# Nanobody design against an Endozoicomonas tetratricopeptide repeat protein

Target, a tetratricopeptide repeat protein from Endozoicomonas: MKRLIPLLFAVLLTGCAGSGQIAYISPSILGGGSPYSDRSDAVGTLLDQAWNAMAEDELSRAGSALSRAMRISPTDPSVYYLMAQLRKEQGQYDQARELAGRALSLGPNHGLKRQLNAFLANLG

Starting nanobody, numbered sequentially along the chain: QVQLQESGGGLVQAGGSLRLSCAASGRTDIAKSVGWFRQAPGKEREFVAAINWIYGRTYDADSVKGRFAISRDNAKNTVYLQMNSLKPEDTAVYYCAASLRYRIKTGAEEYAYWGQGTQVTVSS

Folding the sequences together gives this model.
Amino acid sequence: MKRLIPLLFAVLLTGCAGSGQIAYISPSILGGGSPYSDRSDAVGTLLDQAWNAMAEDELSRAGSALSRAMRISPTDPSVYYLMAQLRKEQGQYDQARELAGRALSLGPNHGLKRQLNAFLANLG
Amino acid sequence: QVQLQESGGGLVQAGGSLRLSCAASGRTDIAKSVGWFRQAPGKEREFVAAINWIYGRTYDADSVKGRFAISRDNAKNTVYLQMNSLKPEDTAVYYCAASLRYRIKTGAEEYAYWGQGTQVTVSS
Repeated sequence: MKRLIPLLFAVLLTGCAGSGQIAYISPSILGGGSPYSDRSDAVGTLLDQAWNAMAEDELSRAGSALSRAMRISPTDPSVYYLMAQLRKEQGQYDQARELAGRALSLGPNHGLKRQLNAFLANLG
Repeated sequence: QVQLQESGGGLVQAGGSLRLSCAASGRTDIAKSVGWFRQAPGKEREFVAAINWIYGRTYDADSVKGRFAISRDNAKNTVYLQMNSLKPEDTAVYYCAASLRYRIKTGAEEYAYWGQGTQVTVSS
């Protein structure tokens, strides 16, 4: 059961597929990952869930995870950053801008601060 | 109105490598995922690989898995396709395309914006 065996499973999965039927791709075979996967705390788990949900256009599921994260850690800048991203995806740009500004006021690390500034610049 | 411009195509010997670039401009905020497709003479367009911009999830078609790698540079609004171990059957016009959804889809009908294409020719 080496790591190379997953390629054989993928080949077997595609062997039955017609052209239109592969529109759905199982998340377990996607490359890339959440930047929160290394956090083992409850908030980190919820941020990971929200990130993965937004990557699949599942905005309601992301909102539920972020609401729980906000209740646990109302001063975590990453929670506000992901809330801002969610509001942007929902077309609520004023709320997104407000949430990103709140994240900046909470003292994010240098990397997150750079992400927040880029996020705000793209909102206009 | 997303504009996509491919570059990096050309003639290469079997076993060689090329890197394709897809530069996005215009309303890049709505181009949520980018895919590469290819079309050989007399064939339909075939999915090659895709990536979403914000969340970094990727998917490679089985025919290129392990040989091609898709990546992105958000600062340059550019997606790359690194093509290694090229084979004569990889010869095609390669197109980049943008989808309005983060969830990666393999059907060409799911992609709203298309580049002009770049020719890749792999000689034996």

Every structure and binding outcome here is a computed prediction, not a measurement.

## Step 1: Y55L

Y55L is assessed, and the variant is predicted to fall far short of the starting design, which remains the current lead. In CDR2, Tyr55 rests against target Trp51, Met54, Ala55 and Gln85. Leucine keeps the hydrophobicity but lacks the ring and hydroxyl. The variant cannot be placed reliably, so its contacts are unknown.

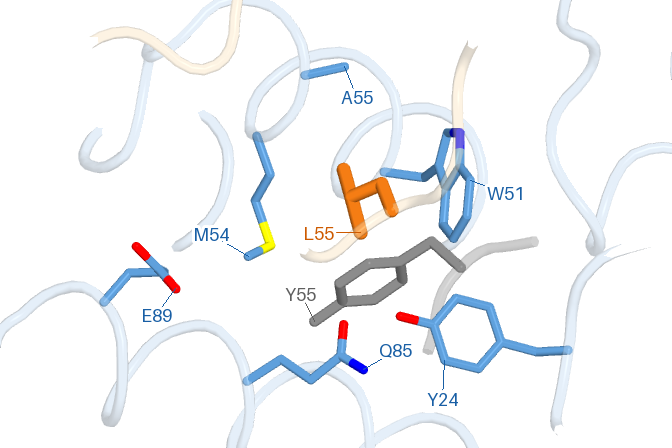
Y55L near target Trp51, Met54, Ala55 and Gln85, with the old side chain gray, the new one orange and target residues blue. Dashes in these pictures mark polar contacts in a single prediction; the text follows the consensus of the predictions, so the two can differ.

## Step 2: Y55S, Y102H

According to the prediction, the Y55S/Y102H variant binds far worse than the current lead. In CDR3, Tyr102 lies against target Ala55 and Glu89, hydrogen-bonding to Glu89 and, through its backbone, to Asp57. Shrinking both tyrosines may leave this patch poorly covered, but no dependable pose emerges to confirm that.

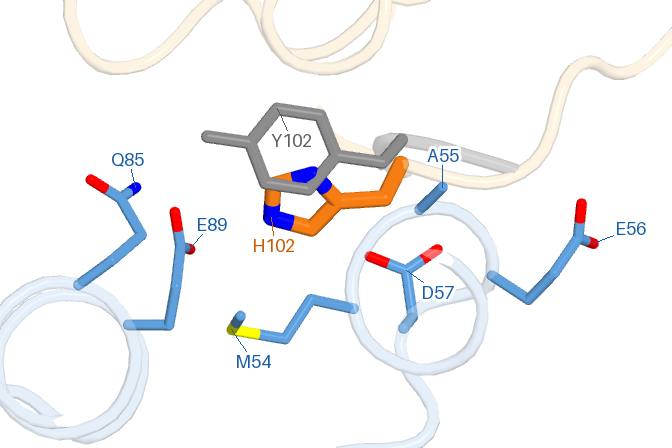
Y102H near target Ala55, Asp57 and Glu89.

## Step 3: T58Y

The T58Y variant is predicted to associate more readily than the current lead, and replaces it. This CDR2 position keeps its backbone hydrogen bond to target Gly31, while its packing extends to Gly32. Glycines leave the backbone exposed, which plausibly suits a flat ring. Binder Tyr55 also gains a hydrogen bond to target Glu89.

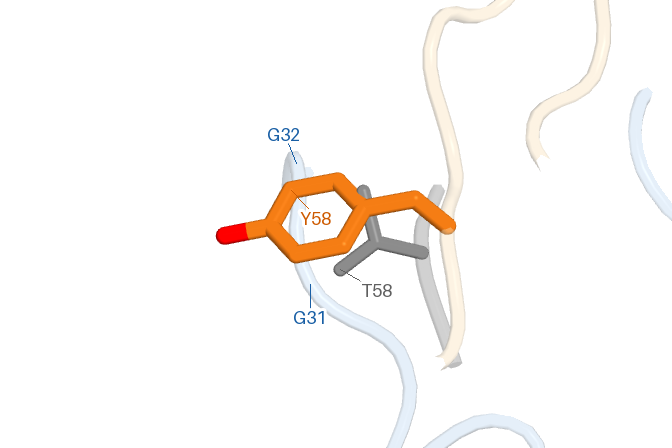
T58Y beside target Gly31 and Gly32.

## Step 4: Y55M, Y59D, I104T

The modelled complex with Y55M, Y59D and I104T holds far less tightly than the current lead's. In the lead, binder Tyr59 covers target Ile25, Ile29 and Leu30, and binder Ile104 also touches Ile25. More polar residues probably suit this hydrophobic patch poorly, but Tyr55 is removed too, and the variant's placement is uncertain.

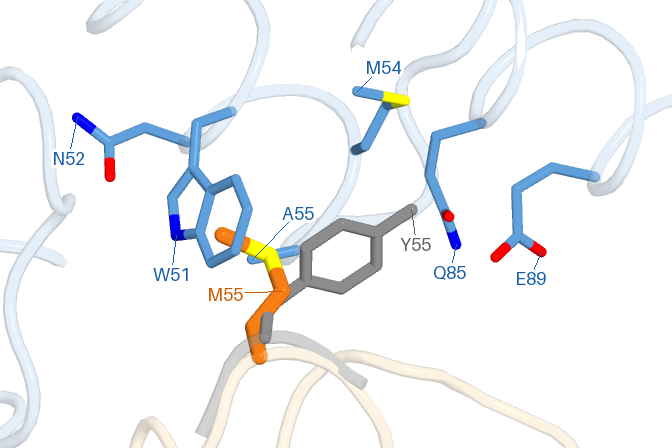
Y55M near target Trp51, Met54, Gln85 and Glu89.

## Step 5: Y55L

Y55L versus the current lead, now with Tyr58 in both: a large predicted advantage to the lead. Leucine still meets target Trp51, Met54 and Ala55, but loses tyrosine's packing against Gln85 and its hydrogen bonds to Gln85 and Glu89. Binder Arg57 gains contact with target Trp51 but loses its bond to Asn52. The unreplaced polar contacts may explain the drop.

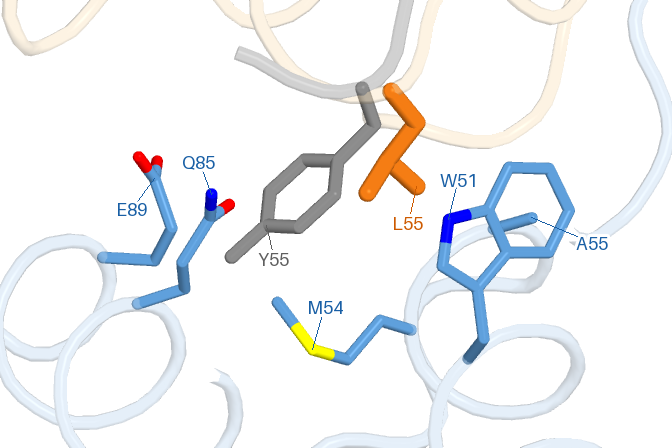
Y55L among target Trp51, Met54, Ala55, Gln85 and Glu89.

## Step 6: I54S, Y102R, K105V

With I54S, Y102R and K105V, predicted affinity is lost relative to the current lead. Binder Ser54, like isoleucine, only grazes target Trp51. Arg102 forms salt bridges with target Asp57 and Glu89, and position 105 trades target Ala23 for Tyr24. However, binder Arg103 loses its backbone hydrogen bonds to target Ala55 and Asp57, and Tyr59 leaves target Leu30, possibly outweighing the new charge pairs.

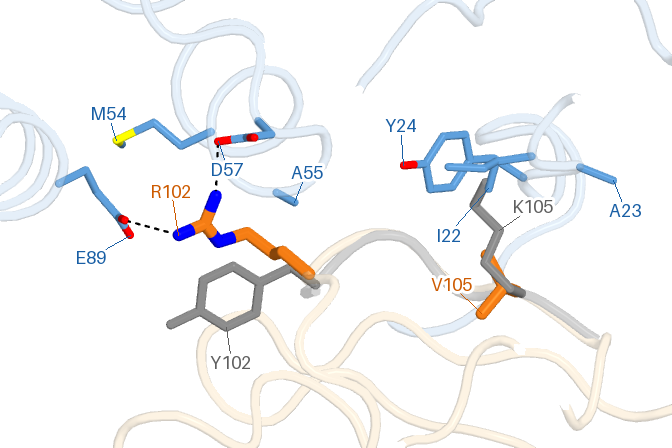
Y102R and K105V near target Ala23, Tyr24, Asp57 and Glu89.

## Step 7: R57H

On assessment, R57H is predicted to underperform the current lead. Binder Arg57 hydrogen-bonds to the target backbone at Pro27 and Gly31. Histidine retains contact with target Leu30 and Asn52 and adds Ala55, but makes neither backbone bond. It probably lacks the reach and multiple donors that this loop accommodates.

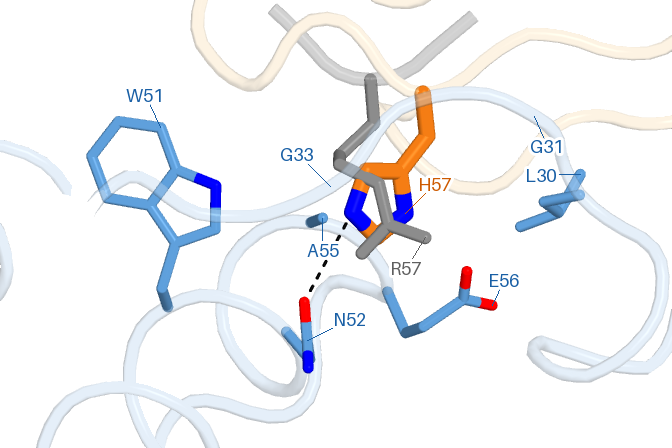
R57H near target Leu30, Gly31, Asn52 and Ala55.

## Step 8: G56V, Y102F, I104L

The prediction has the G56V/Y102F/I104L variant binding far worse than the current lead. Binder Gly56 skims target Gly31 and Gly32, where valine might crowd or strain CDR2. Phe102 lacks the hydroxyl for target Glu89, and Leu104 reshapes a side chain that met target Ile25. With no trustworthy pose, the cause stays open.

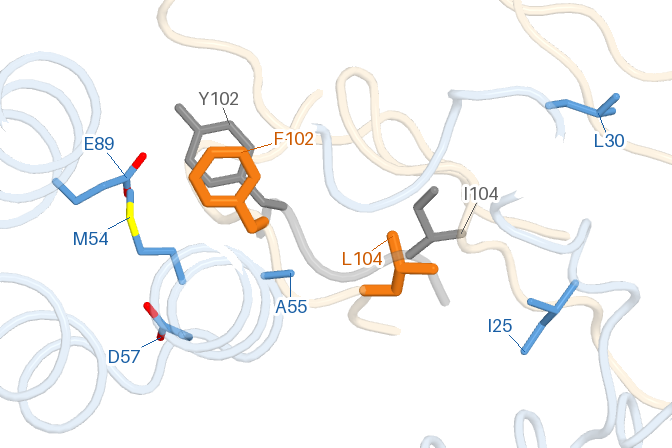
Y102F and I104L near target Ile25, Ala55 and Glu89.

## Step 9: N52E, Y55H

The N52E/Y55H variant is expected to associate far less readily than the current lead. Binder Asn52 only brushes target Ala55, and glutamate would add negative charge near an acidic surface. Histidine at binder position 55 offers less hydrophobic area than tyrosine. Either could hurt, but the model finds no convincing arrangement.

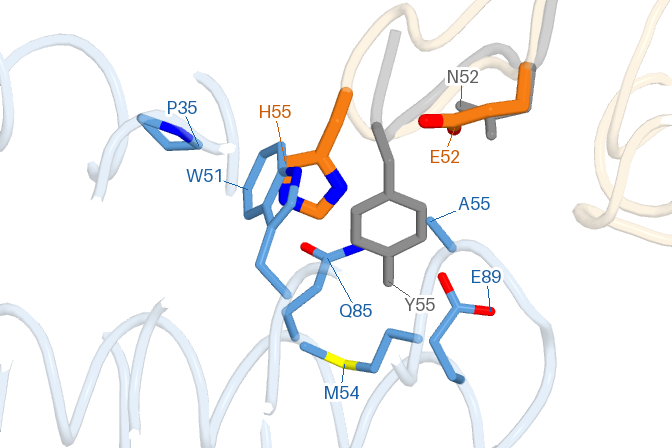
N52E and Y55H near target Trp51, Met54, Ala55 and Glu89.

## Step 10: Y58R, T106L

The modelled Y58R/T106L complex holds about as tightly as the current lead's, and neither mutation is kept. Binder Arg58 preserves the backbone bond to target Gly31 but gives up Gly32. Leu106 touches target Ile25, as threonine does. Both changes may be tolerated, or their effects may cancel.

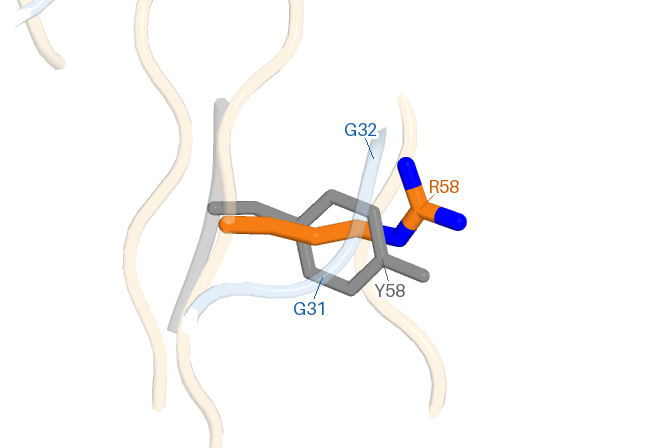
Y58R beside target Gly31 and Gly32.

## Step 11: R103K, G107P

R103K with G107P versus the current lead: the predicted advantage goes to the variant, and both mutations carry forward. Binder Lys103 keeps the backbone bonds to target Ala55 and Asp57, though arginine's salt bridges to Glu56 and Glu58 disappear. Pro107 reaches target Ala23, where glycine had no lasting contact, and may stiffen CDR3. Binder Tyr55 adds a backbone bond to target Trp51. Neither mutation can be credited alone.

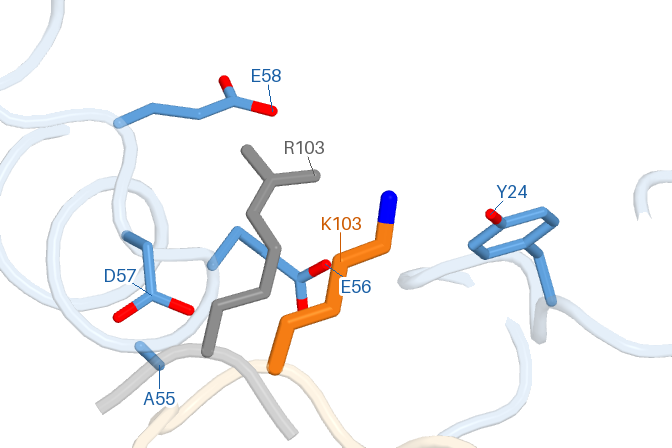
R103K near target Ala55, Glu56, Asp57 and Glu58.

## Step 12: Y55L

As a result of Y55L on this new lead, much predicted affinity is lost. Leucine again keeps the hydrophobic contacts but forfeits the hydrogen bonds to target Gln85 and Glu89, along with the backbone bond to Trp51. The binder also shifts, and its Arg57 loses bonds to the target backbone at Leu30 and Gly31.

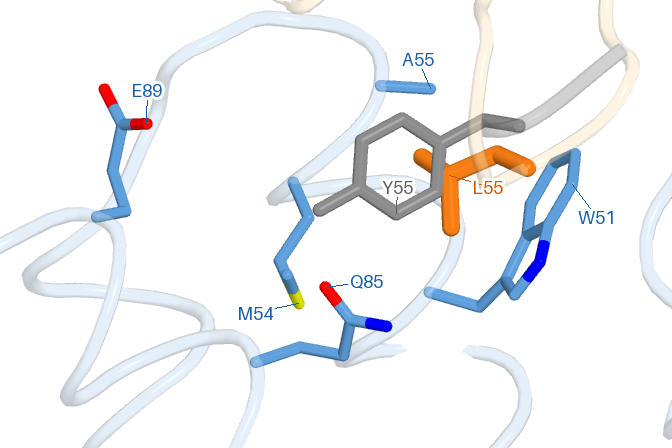
Y55L near target Trp51, Gln85 and Glu89.

## Step 13: Y58K, Y102H, T106I

Assessed together, Y58K, Y102H and T106I are predicted to underperform the current lead by a wide margin. Binder His102 preserves tyrosine's contacts, but Lys58 loses the backbone bond to target Gly31. Ile106 loses threonine's hydrogen bond to target Ile22 and its contact with Ile25. The binder moves, and its CDR1 Lys32 parts from target Glu89, suggesting several anchors fail together.

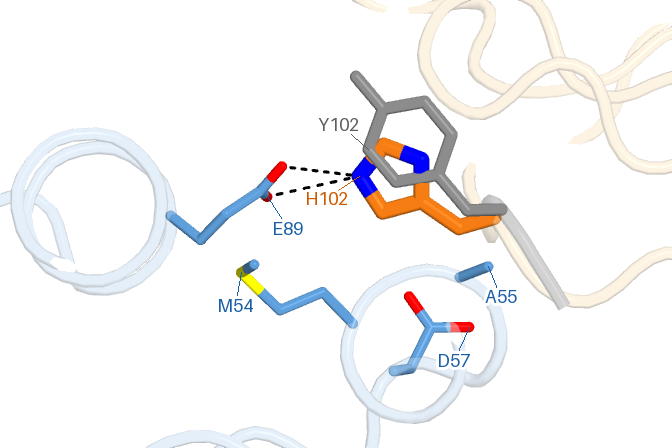
Y102H beside target Met54, Ala55, Asp57 and Glu89.

## Step 14: I54S, Y55L, Y102G

According to the prediction, the I54S/Y55L/Y102G variant binds better than the current lead, and takes its place. In a shifted pose, binder Leu55 covers target Trp51, Met54 and Ala55, while Ser54 now hydrogen-bonds to target Glu89. Gly102 retains the backbone bond to target Asp57.

Y55L alone is consistently costly, so context matters. Serine plausibly takes over the tyrosines' polar role, and glycine may make room for the shift. I54S makes no such bond in step 6, which also suggests the mutations work jointly.

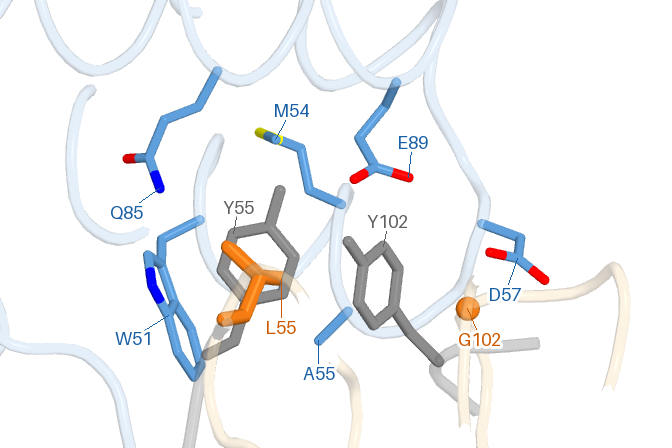
Y55L and Y102G near target Trp51, Met54, Asp57 and Glu89.

## Step 15: L55M, R57K, G102K

The L55M/R57K/G102K variant is predicted to associate far less readily than the current lead. Binder Met55 keeps leucine's partners. Lys57 exchanges target Pro27 and Leu30 for Asn52, Ala55 and Glu56, while Lys102 pairs with target Asp57 and Glu89. The binder shifts, its Lys32 and Arg101 lose their salt bridges to those same two acids, and Tyr59 leaves target Ile25. The added charge may merely displace existing partners.

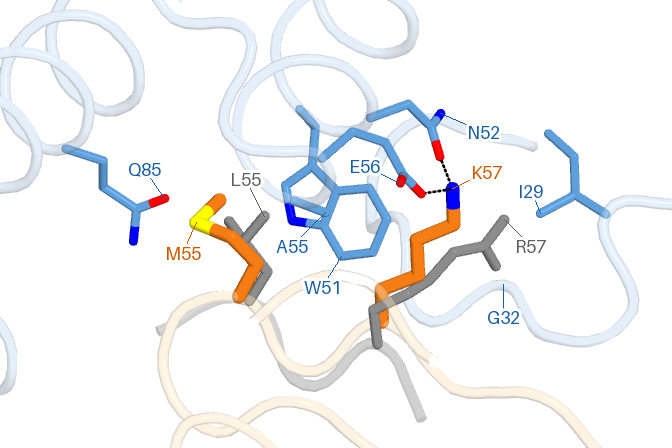
L55M and R57K near target Trp51, Asn52, Ala55 and Glu56.

## Step 16: Y59R

The modelled Y59R complex holds about as tightly as the current lead's, so the lead stays. Arginine gives up target Ile25 and Ile29, keeps Leu30 and hydrogen-bonds to Ser28. Binder Asp60 and Asp62 add backbone bonds to target Ile29 and Pro27, respectively, perhaps offsetting the lost hydrophobic contact.

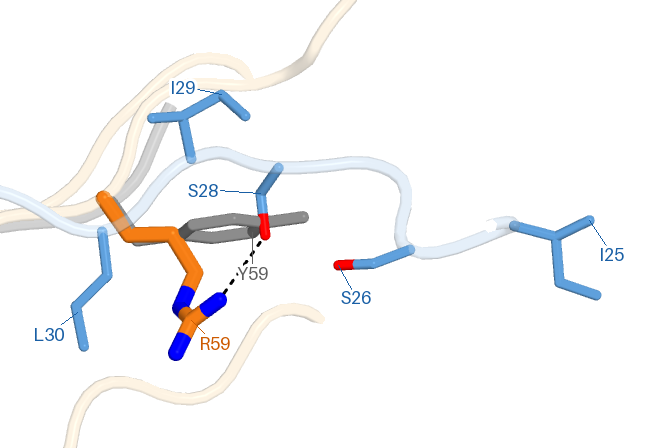
Y59R near target Ile25, Ser28, Ile29 and Leu30.

## What the target favors

The best design comes from step 14. It carries I54S, Y55L, T58Y, Y102G, R103K and G107P, and is predicted to bind far better than the start, with a confidently modelled interface.

Final sequence: QVQLQESGGGLVQAGGSLRLSCAASGRTDIAKSVGWFRQAPGKEREFVAAINWSLGRYYDADSVKGRFAISRDNAKNTVYLQMNSLKPEDTAVYYCAASLRGKIKTPAEEYAYWGQGTQVTVSS

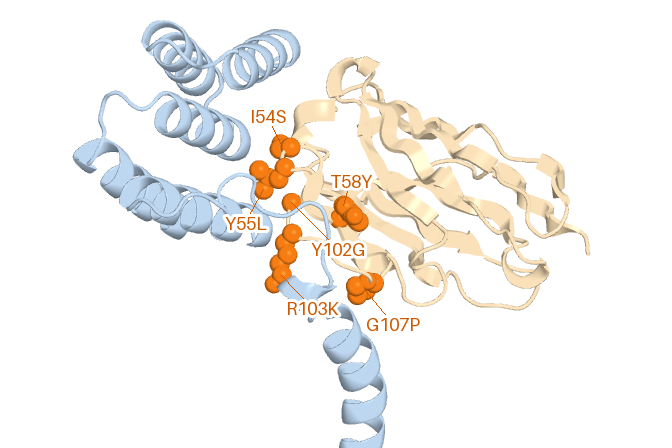
The final complex, with the target pale blue, the binder pale orange and side chains that differ from the start as orange spheres.

The predictions favor a hydrophobic side chain at binder position 55 against target Trp51, Met54 and Ala55, with a hydrogen-bond donor for nearby Glu89. Tyrosine can do both jobs, whereas leucine succeeds here only alongside Ser54 and Gly102.

Along the target stretch from Ile22 to Gly32, they favor a long donor at binder position 57 (arginine), a backbone bond and aromatic packing at 58, and a large side chain at 59 (tyrosine or arginine). Binder Thr106 adds a hydrogen bond and packing.

The target's acidic Glu89, Asp57 and Glu56 pair with binder Lys32, Arg101 and Lys103, respectively. Extra salt bridges are no guarantee of improvement, since both variants with a positive residue at 102 fare worse, albeit with other mutations present. The predictions argue against shortening binder Arg57, losing the backbone bond to target Gly31, or removing hydrogen bonds to target Glu89 without a replacement.